Side-chain replacements in a minibinder for a Chondromyces STAS/SEC14 domain protein

The binder covers a largely hydrophobic surface on a STAS/SEC14 domain-containing protein from Chondromyces, made up of helix faces, neighbouring strands and loops, with arginines at its margins.

The target sequence, possibly a single domain of the protein, is: MSTAAAARPSSTTSSHRIDEGANDVHIGRHRVWRQPSDVVHLVIDGDISAQEILLIFEQYRLAAREHGYVLVIADASGLGTVSADARRALGGGSSIPMRGTVIHSTSFHARIIARLVAGVMSLFTPTDDHPVVFLPGEAEANAWINARRVSLSAVA

The starting binder has three helices and the sequence: MPFLTDEDLEALSEEELDEILDKAFDLIRLLMAFYGPHKREAVDAFLRFSDDIRRRYRRLRRRRR

Modelled complex:
């Protein structure tokens, strides 16, 4: 089947040269872009649906196809409701070679949420190649992702 | 609960607390899609934490009336 004309053309090569997020993909109200091309940035704005999860995962797969892995940095300051259908769609992510996810938020509510989630996750810390962390701000999140990228390059 | 202070809880209305706990639950379920074998345990732990947080919140509100 060679009808891949619906795939985004390699005109997105500018995403490898443009570091300002000029290639933002809007998925509903959410913004997604890759910078560098192995790191998916996600800004969540409102509720997130099953269809939106699947589209976001396609961005993860694009990065993984190019690099063999994907890292995710997500700003959850605007996170709304995650429907039951959306939660089921998240199961499709288990096949994606994700090697690090950081979630951050500037809102008071999101920082409380992050503490609760981190507390639970610390009891069931994953031992695999996909650490997930919650950090209070963008600067700390960027530092974590950069350190993770360096770590992955050294092991390659 | 070691993750939330009395000050944190006192800053929240009951509706805000419920929303926060619902969102935290959604995020835990999201993350547990990647962990598989621990999903039930993590969900159960969070439900226990949530109950404890709600009880502590109600006690704080009774002191203030």

Replacements are always in the 65-residue binder. Residues numbered above 65 are the target's, and lower-numbered target residues are identified as such. All structures and outcomes come from computational models of the complex, not from measurement. Each mutant is made from and compared with the current lead, initially the starting design.

1. Phenylalanine goes in place of Tyr35, a loop residue touching the target's Met121 and Pro126, and glutamate in place of Phe49, which meets Val120 and Leu123 from helix 3. The mutant comes out about level in the prediction, and the lead stands. Phe35 keeps Met121 while Glu49 has no stable contact, suggesting that the lost contacts matter little here.

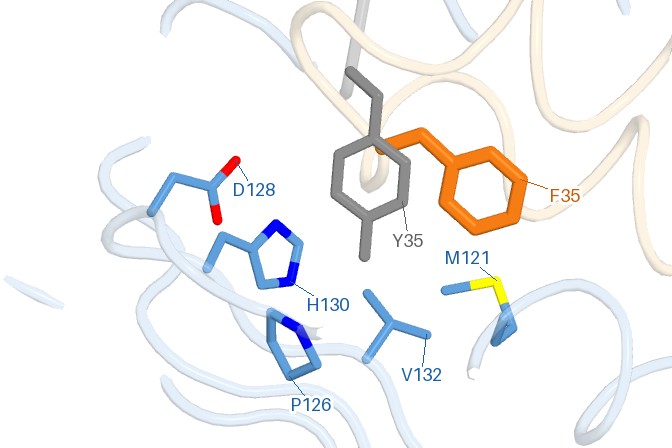
Phenylalanine (orange) in place of Tyr35 (gray), with target residues including Met121, Pro126 and His130 in blue. The close-ups each come from a single predicted structure, whose polar contacts are dashed; the text counts only contacts that most of the models share.

2. Helix 2 takes asparagine in place of Ala24, which touches Leu116, and valine in place of Phe34, which touches Gly93, Met98 and His130. This pair comes out far behind in the prediction. No reliable complex emerges, so contacts cannot show which replacement is responsible.

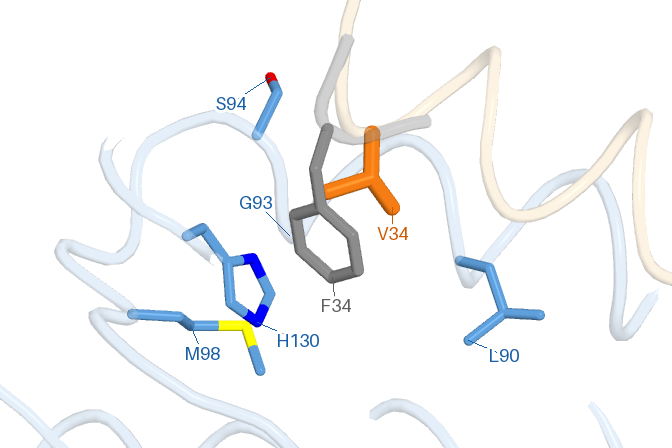
Valine in place of Phe34, near the target's Gly93, Met98 and His130.

3. This mutant has glutamate in place of Asp8, which forms a salt bridge from helix 1 to Arg115, and leucine in place of Ile28, which lies against Val117 and Val120. It comes out ahead in the prediction and becomes the current lead. Both positions keep their partners, while the Phe3 backbone gains a hydrogen bond to Arg115, Ala24 reaches Ile113 and Leu31 reaches Ile103. Both new residues generally suit helices better and may seat the binder more closely, though their effects are not separated.

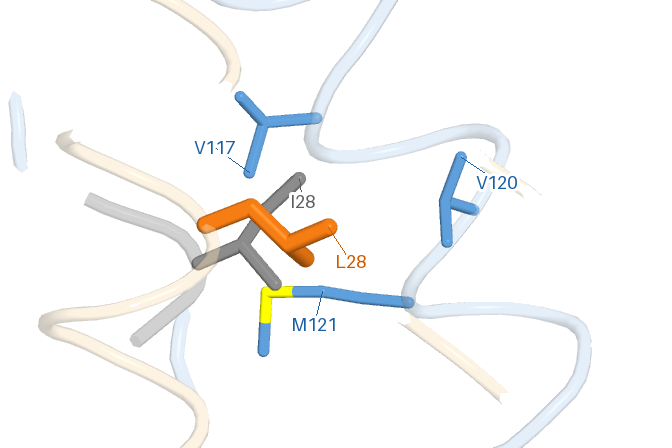
Leucine in place of Ile28, beside the target's Val117, Val120 and Met121.

4. Phenylalanine goes in place of Leu27, which rests on Val117 and Phe134. The prediction puts it behind the current lead. The ring keeps both partners, but Ile20 loses Ile113, Leu28 loses Val117 and Arg29 stops packing against Arg87. The extra bulk probably shifts helix 2.

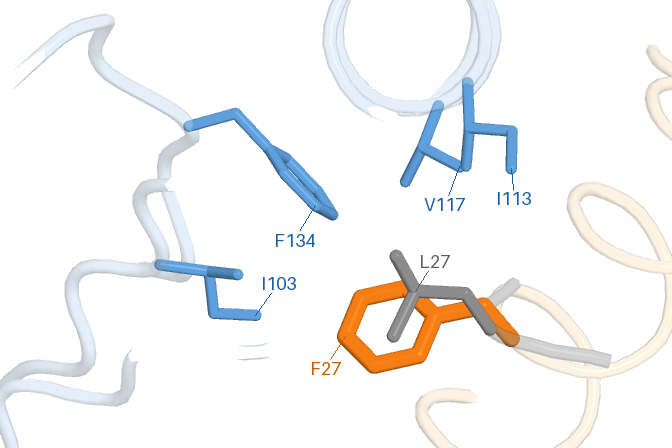
Phenylalanine in place of Leu27, among the target's Ile103, Ile113, Val117 and Phe134.

5. Isoleucine in place of Leu12, a loop residue against Phe108, accompanies tyrosine in place of Lys23, which touches Ile113. The mutant comes out far behind in the prediction. The binder cannot be placed with confidence, leaving no contacts to explain why.

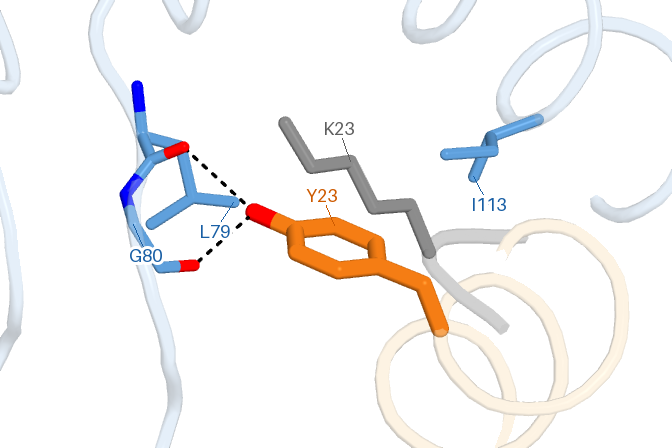
Tyrosine in place of Lys23, near the target's Leu79, Gly80 and Ile113.

6. Isoleucine returns in place of Leu28, against Val117 and Val120, with asparagine in place of Arg29, which lies against the similarly charged Arg87. In the prediction, they come out behind. Ile28 keeps both valines, but Asn29 only grazes Arg87, Ala24 loses Ile113 and Tyr35 loses Thr125. Looser packing may outweigh any relief of charge repulsion.

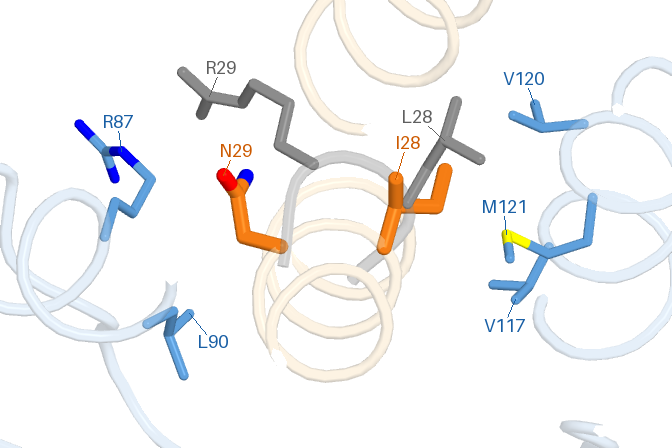
Isoleucine and asparagine in place of Leu28 and Arg29, with the target's Arg87, Val117 and Val120.

7. The same sites, facing the two valines and Arg87, take phenylalanine in place of Leu28 and glutamate in place of Arg29. The mutant comes out behind in the prediction. Phe28 adds Met121 and Glu29 forms a salt bridge with Arg87, yet His38 loses Phe124 and Phe49 trades Leu123 for Leu116. A shift of helix 3 may cost more than the charge pair supplies.

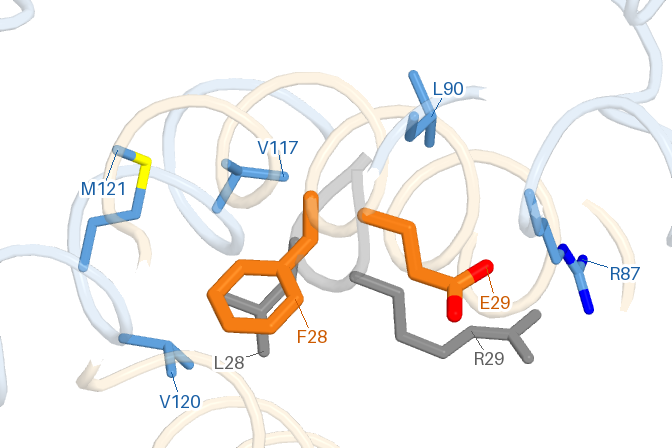
Phenylalanine and glutamate in place of Leu28 and Arg29, with the target's Arg87, Val117, Val120 and Met121.

8. Tyrosine goes in place of Glu16, which touches His109, and valine in place of Ala24, which touches Ile113 and Leu116. The prediction leaves this mutant far behind. It yields no dependable complex. Both mutants that enlarge Ala24 end this way, hinting at limited room, although each carries a second replacement.

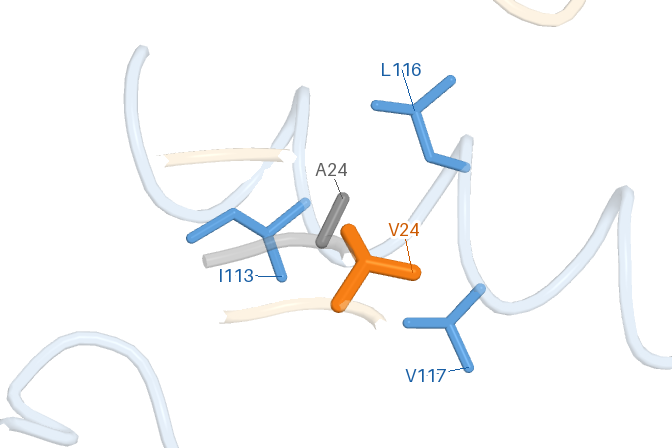
Valine in place of Ala24, beside the target's Ile113, Leu116 and Val117.

9. Leucine goes in place of both Glu16, against His109, and Phe34, against Met98. The pair comes out behind in the prediction. Both contacts persist and Leu34 adds the target's Phe57, so the contacts do not explain the result.

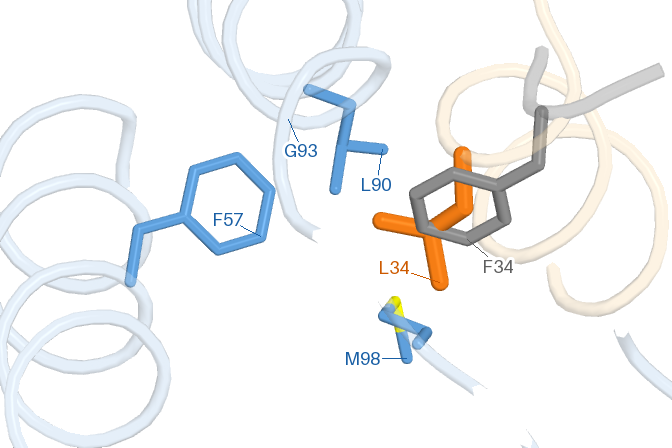
Leucine in place of Phe34, near the target's Phe57, Leu90, Gly93 and Met98.

10. Helix 3 takes phenylalanine in place of Ala42, which sits against Phe124. This mutant comes out far behind in the prediction. The ring touches Val120 and Met121 as well as Phe124, but it probably crowds a surface that helix 2 already covers.

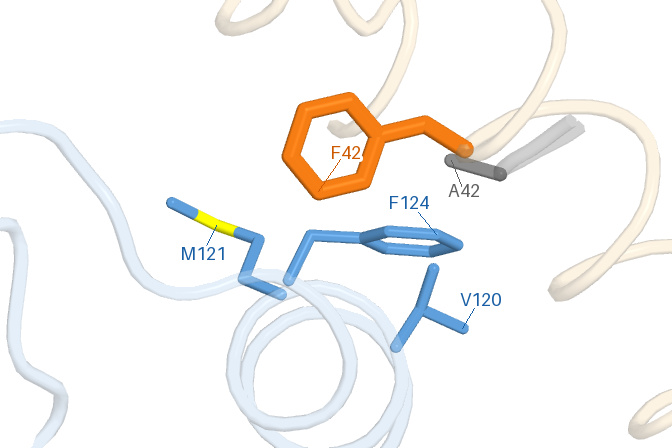
Phenylalanine in place of Ala42, with the target's Val120, Met121 and Phe124.

11. Isoleucine in place of Leu12, against Phe108, is combined with glutamate in place of Arg29, against Arg87. Together they come out behind in the prediction. Each barely reaches its partner and no salt bridge forms, so reduced contact is a plausible cause. Because a complex is still modelled with Ile12, Tyr23 is the likelier source of trouble in mutant 5.

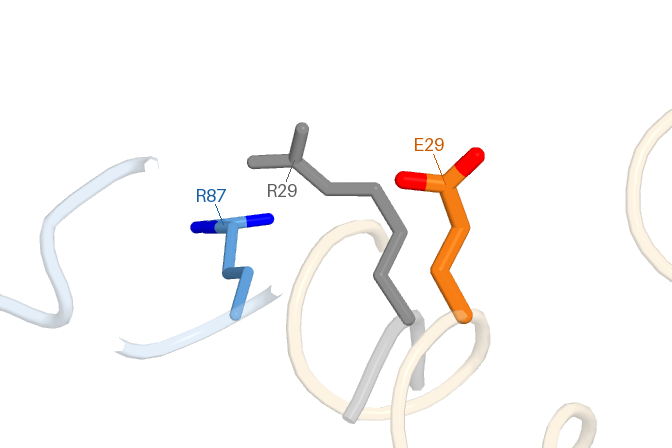
Glutamate in place of Arg29, opposite the target's Arg87.

12. Proline goes in place of Lys23, which touches Ile113, and leucine in place of Phe49, which touches Val120 and Leu123. The prediction places the mutant behind. Both new residues make only glancing contact, and Leu4 and Ala24 lose Leu116. Proline may distort helix 2, though the smaller residue at 49 could also contribute.

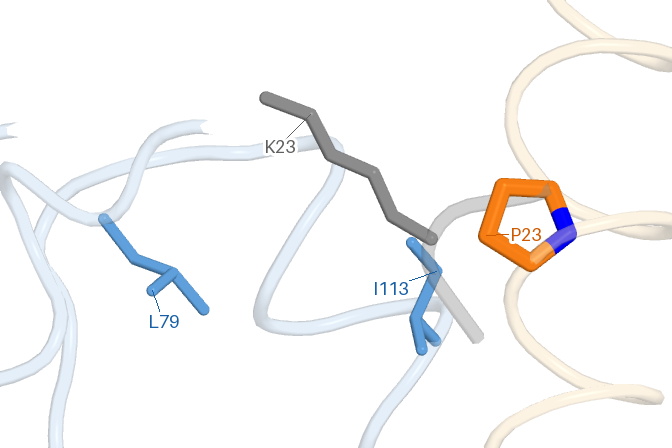
Proline in place of Lys23, near the target's Leu79 and Ile113.

13. Tyrosine goes in place of Phe3, a loop residue that covers Leu116 and Gly119 and hydrogen-bonds through its backbone to Arg115. It comes out roughly even in the prediction and is not kept. The same contacts remain, so the added hydroxyl appears to be merely tolerated.

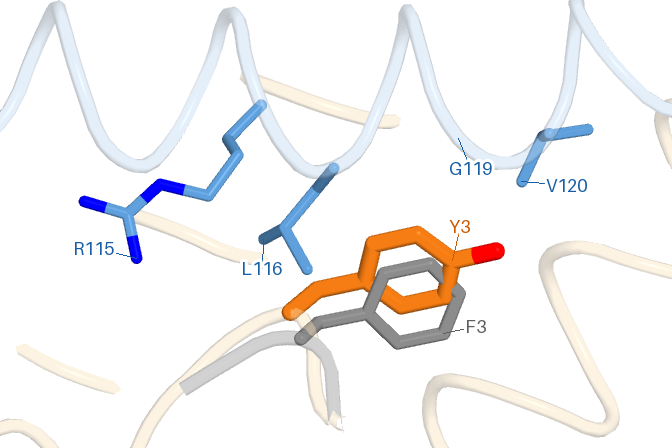
Tyrosine in place of Phe3, with the target's Arg115, Leu116 and Gly119.

14. Helix 2 takes asparagine in place of Asp26, which has no consistent target contact in the current lead. The mutant comes out ahead in the prediction and is carried forward. Asn26 hydrogen-bonds to the backbone of Gly80, while packing elsewhere shows both gains and losses. The likely advantage is that an amide can donate a hydrogen bond to this target loop, which a carboxylate cannot.

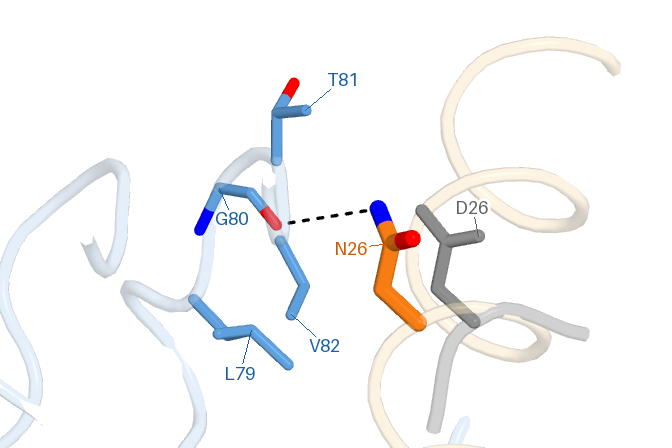
Asparagine in place of Asp26, beside the target's Leu79, Gly80, Thr81 and Val82.

15. Methionine goes in place of Phe3, which contacts Arg115, Leu116 and Gly119, and asparagine in place of Leu31, which nestles against Met121, Val132 and Phe134. In the prediction, the pair comes out far behind. Met3 keeps the packing but loses the Arg115 hydrogen bond, and Asn31 only brushes Ile103 and Phe134. A polar group in this hydrophobic site is a likely cost, although it is not tested alone.

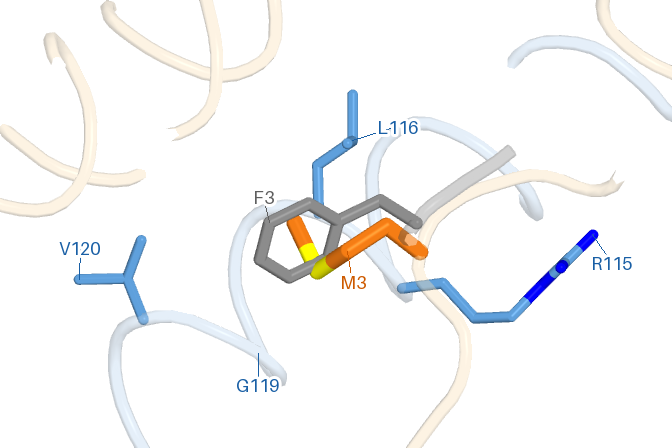
Methionine in place of Phe3, with the target's Arg115, Leu116 and Gly119.

16. Helix 3 takes phenylalanine in place of Lys39 and aspartate in place of Arg40, neither of which steadily touches the target. The mutant comes out ahead in the prediction and becomes the current lead. Phe39 lies against Arg87 and Leu90, and Asp40 forms a salt bridge with Arg87. Asn26 and Arg29 gain hydrogen bonds to the Val82 backbone, and the charges of Arg29 and Arg87 are no longer close. A ring and an acid probably suit the target's arginine better than two positive charges, though neither can be credited alone.

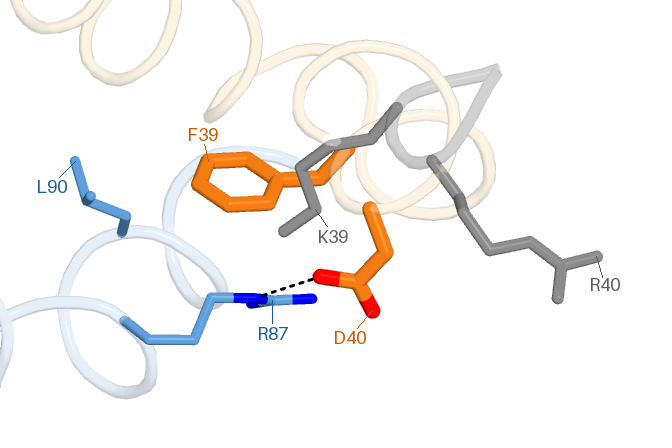
Phenylalanine and aspartate in place of Lys39 and Arg40, with the target's Arg87 and Leu90.

17. Leucine goes in place of Phe3, against Arg115, Leu116 and Gly119, and serine in place of Ala33, which touches the target's Phe57 and Leu90 and shares a backbone hydrogen bond with Ser94. The result comes out behind in the prediction. Leu3 loses Gly119, Ser33 keeps only Leu90, and the hydrogen bonds from Asn26 to Val82 and Arg29 to Ser83 disappear. Either the missing ring or a hydroxyl among nonpolar neighbours could be responsible.

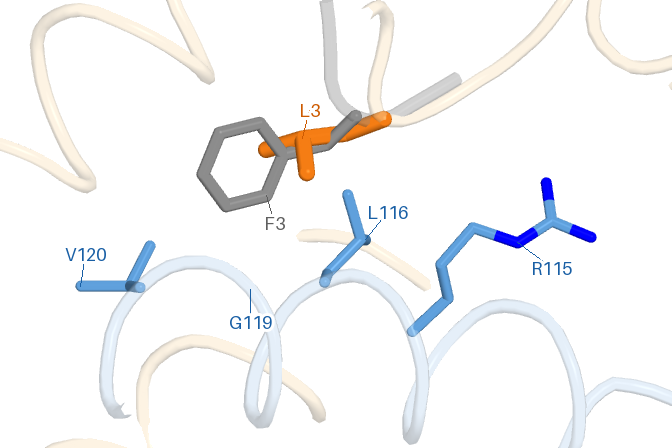
Leucine in place of Phe3, with the target's Arg115, Leu116 and Gly119.

18. Valine in place of Leu4, which touches Ile112 and Leu116, accompanies serine in place of Ala33, next to the target's Phe57, Leu90 and Ser94. The prediction has this mutant far behind. Val4 loses Leu116, Ser33 again keeps only Leu90, and the same two loop hydrogen bonds vanish. The shared losses cast suspicion on serine, while valine's shorter reach may add to the cost.

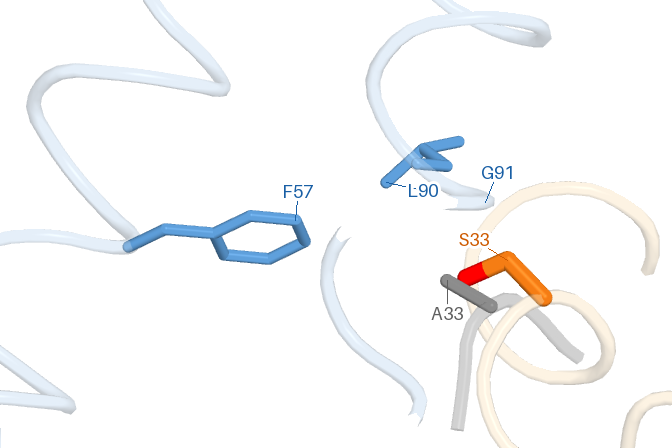
Serine in place of Ala33, near the target's Phe57, Leu90 and Gly91.

19. Valine goes in place of Leu17, which has no lasting target contact, and phenylalanine in place of Leu30, which touches the target's Ile48, Leu79 and Val82. The mutant comes out behind in the prediction. Phe30 reaches the target's Leu42 and Ile44 but leaves Val82, and Asn26, Arg29 and His38 each lose a hydrogen bond to the target's backbone. The larger ring may push the binder out of position, though Val17 cannot be excluded.

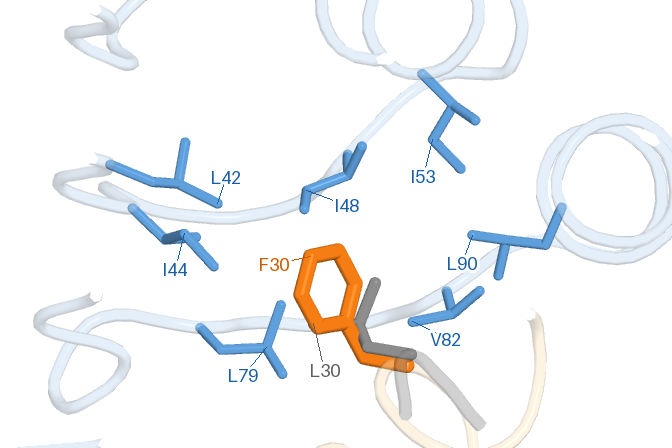
Phenylalanine in place of Leu30, among the target's Leu42, Ile44, Ile48, Leu79 and Val82.

Mutant 16 is the best design overall, carrying Glu8, Asn26, Leu28, Phe39 and Asp40. It comes out far ahead of the start in the prediction, with a confidently modelled interface.

Its sequence is: MPFLTDEELEALSEEELDEILDKAFNLLRLLMAFYGPHFDEAVDAFLRFSDDIRRRYRRLRRRRR

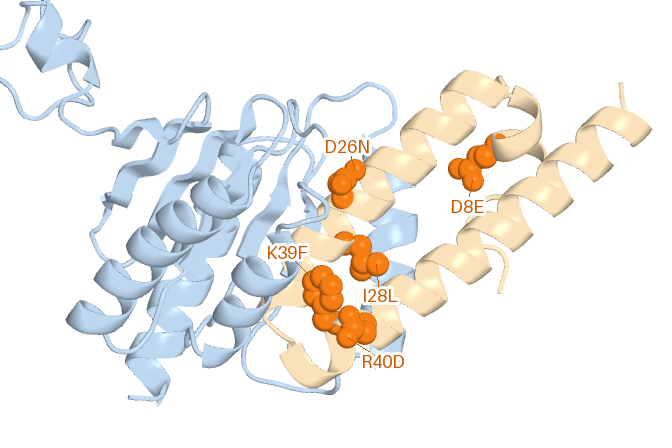
The final complex, with the target in pale blue, the binder in pale orange and side chains that differ from the start as orange spheres.

Against this target, the predictions favor a hydrophobic face on helix 2. Leucines at 27, 28, 30 and 31 cover the target's Leu79, Ile103, Val117, Val120, Met121 and Phe134, with Met32 and Phe34 extending the patch. Alanine appears to suit the close contacts at 24, 33 and 42. Near the N terminus, an aromatic residue at 3 and leucine at 4 cover Leu116.

At the margins, the predictions favor matched polar groups: an acid at 8 for Arg115, a hydrogen-bond donor at 26 for the Gly80 to Val82 loop, and a ring at 39 together with an acid at 40 for Arg87. Lys23 and Arg29 also bond to the target's loop backbone, and no mutant replacing either comes out ahead.

The clearest things to avoid are phenylalanines at 27 and 42, each tested alone. Paired replacements also argue against rings at 28 and 30, polar residues at 31 and 33, a larger residue at 24 and proline within helix 2. Side chains that fit the available space generally fare better in the predictions than bulkier ones that simply touch more of the target.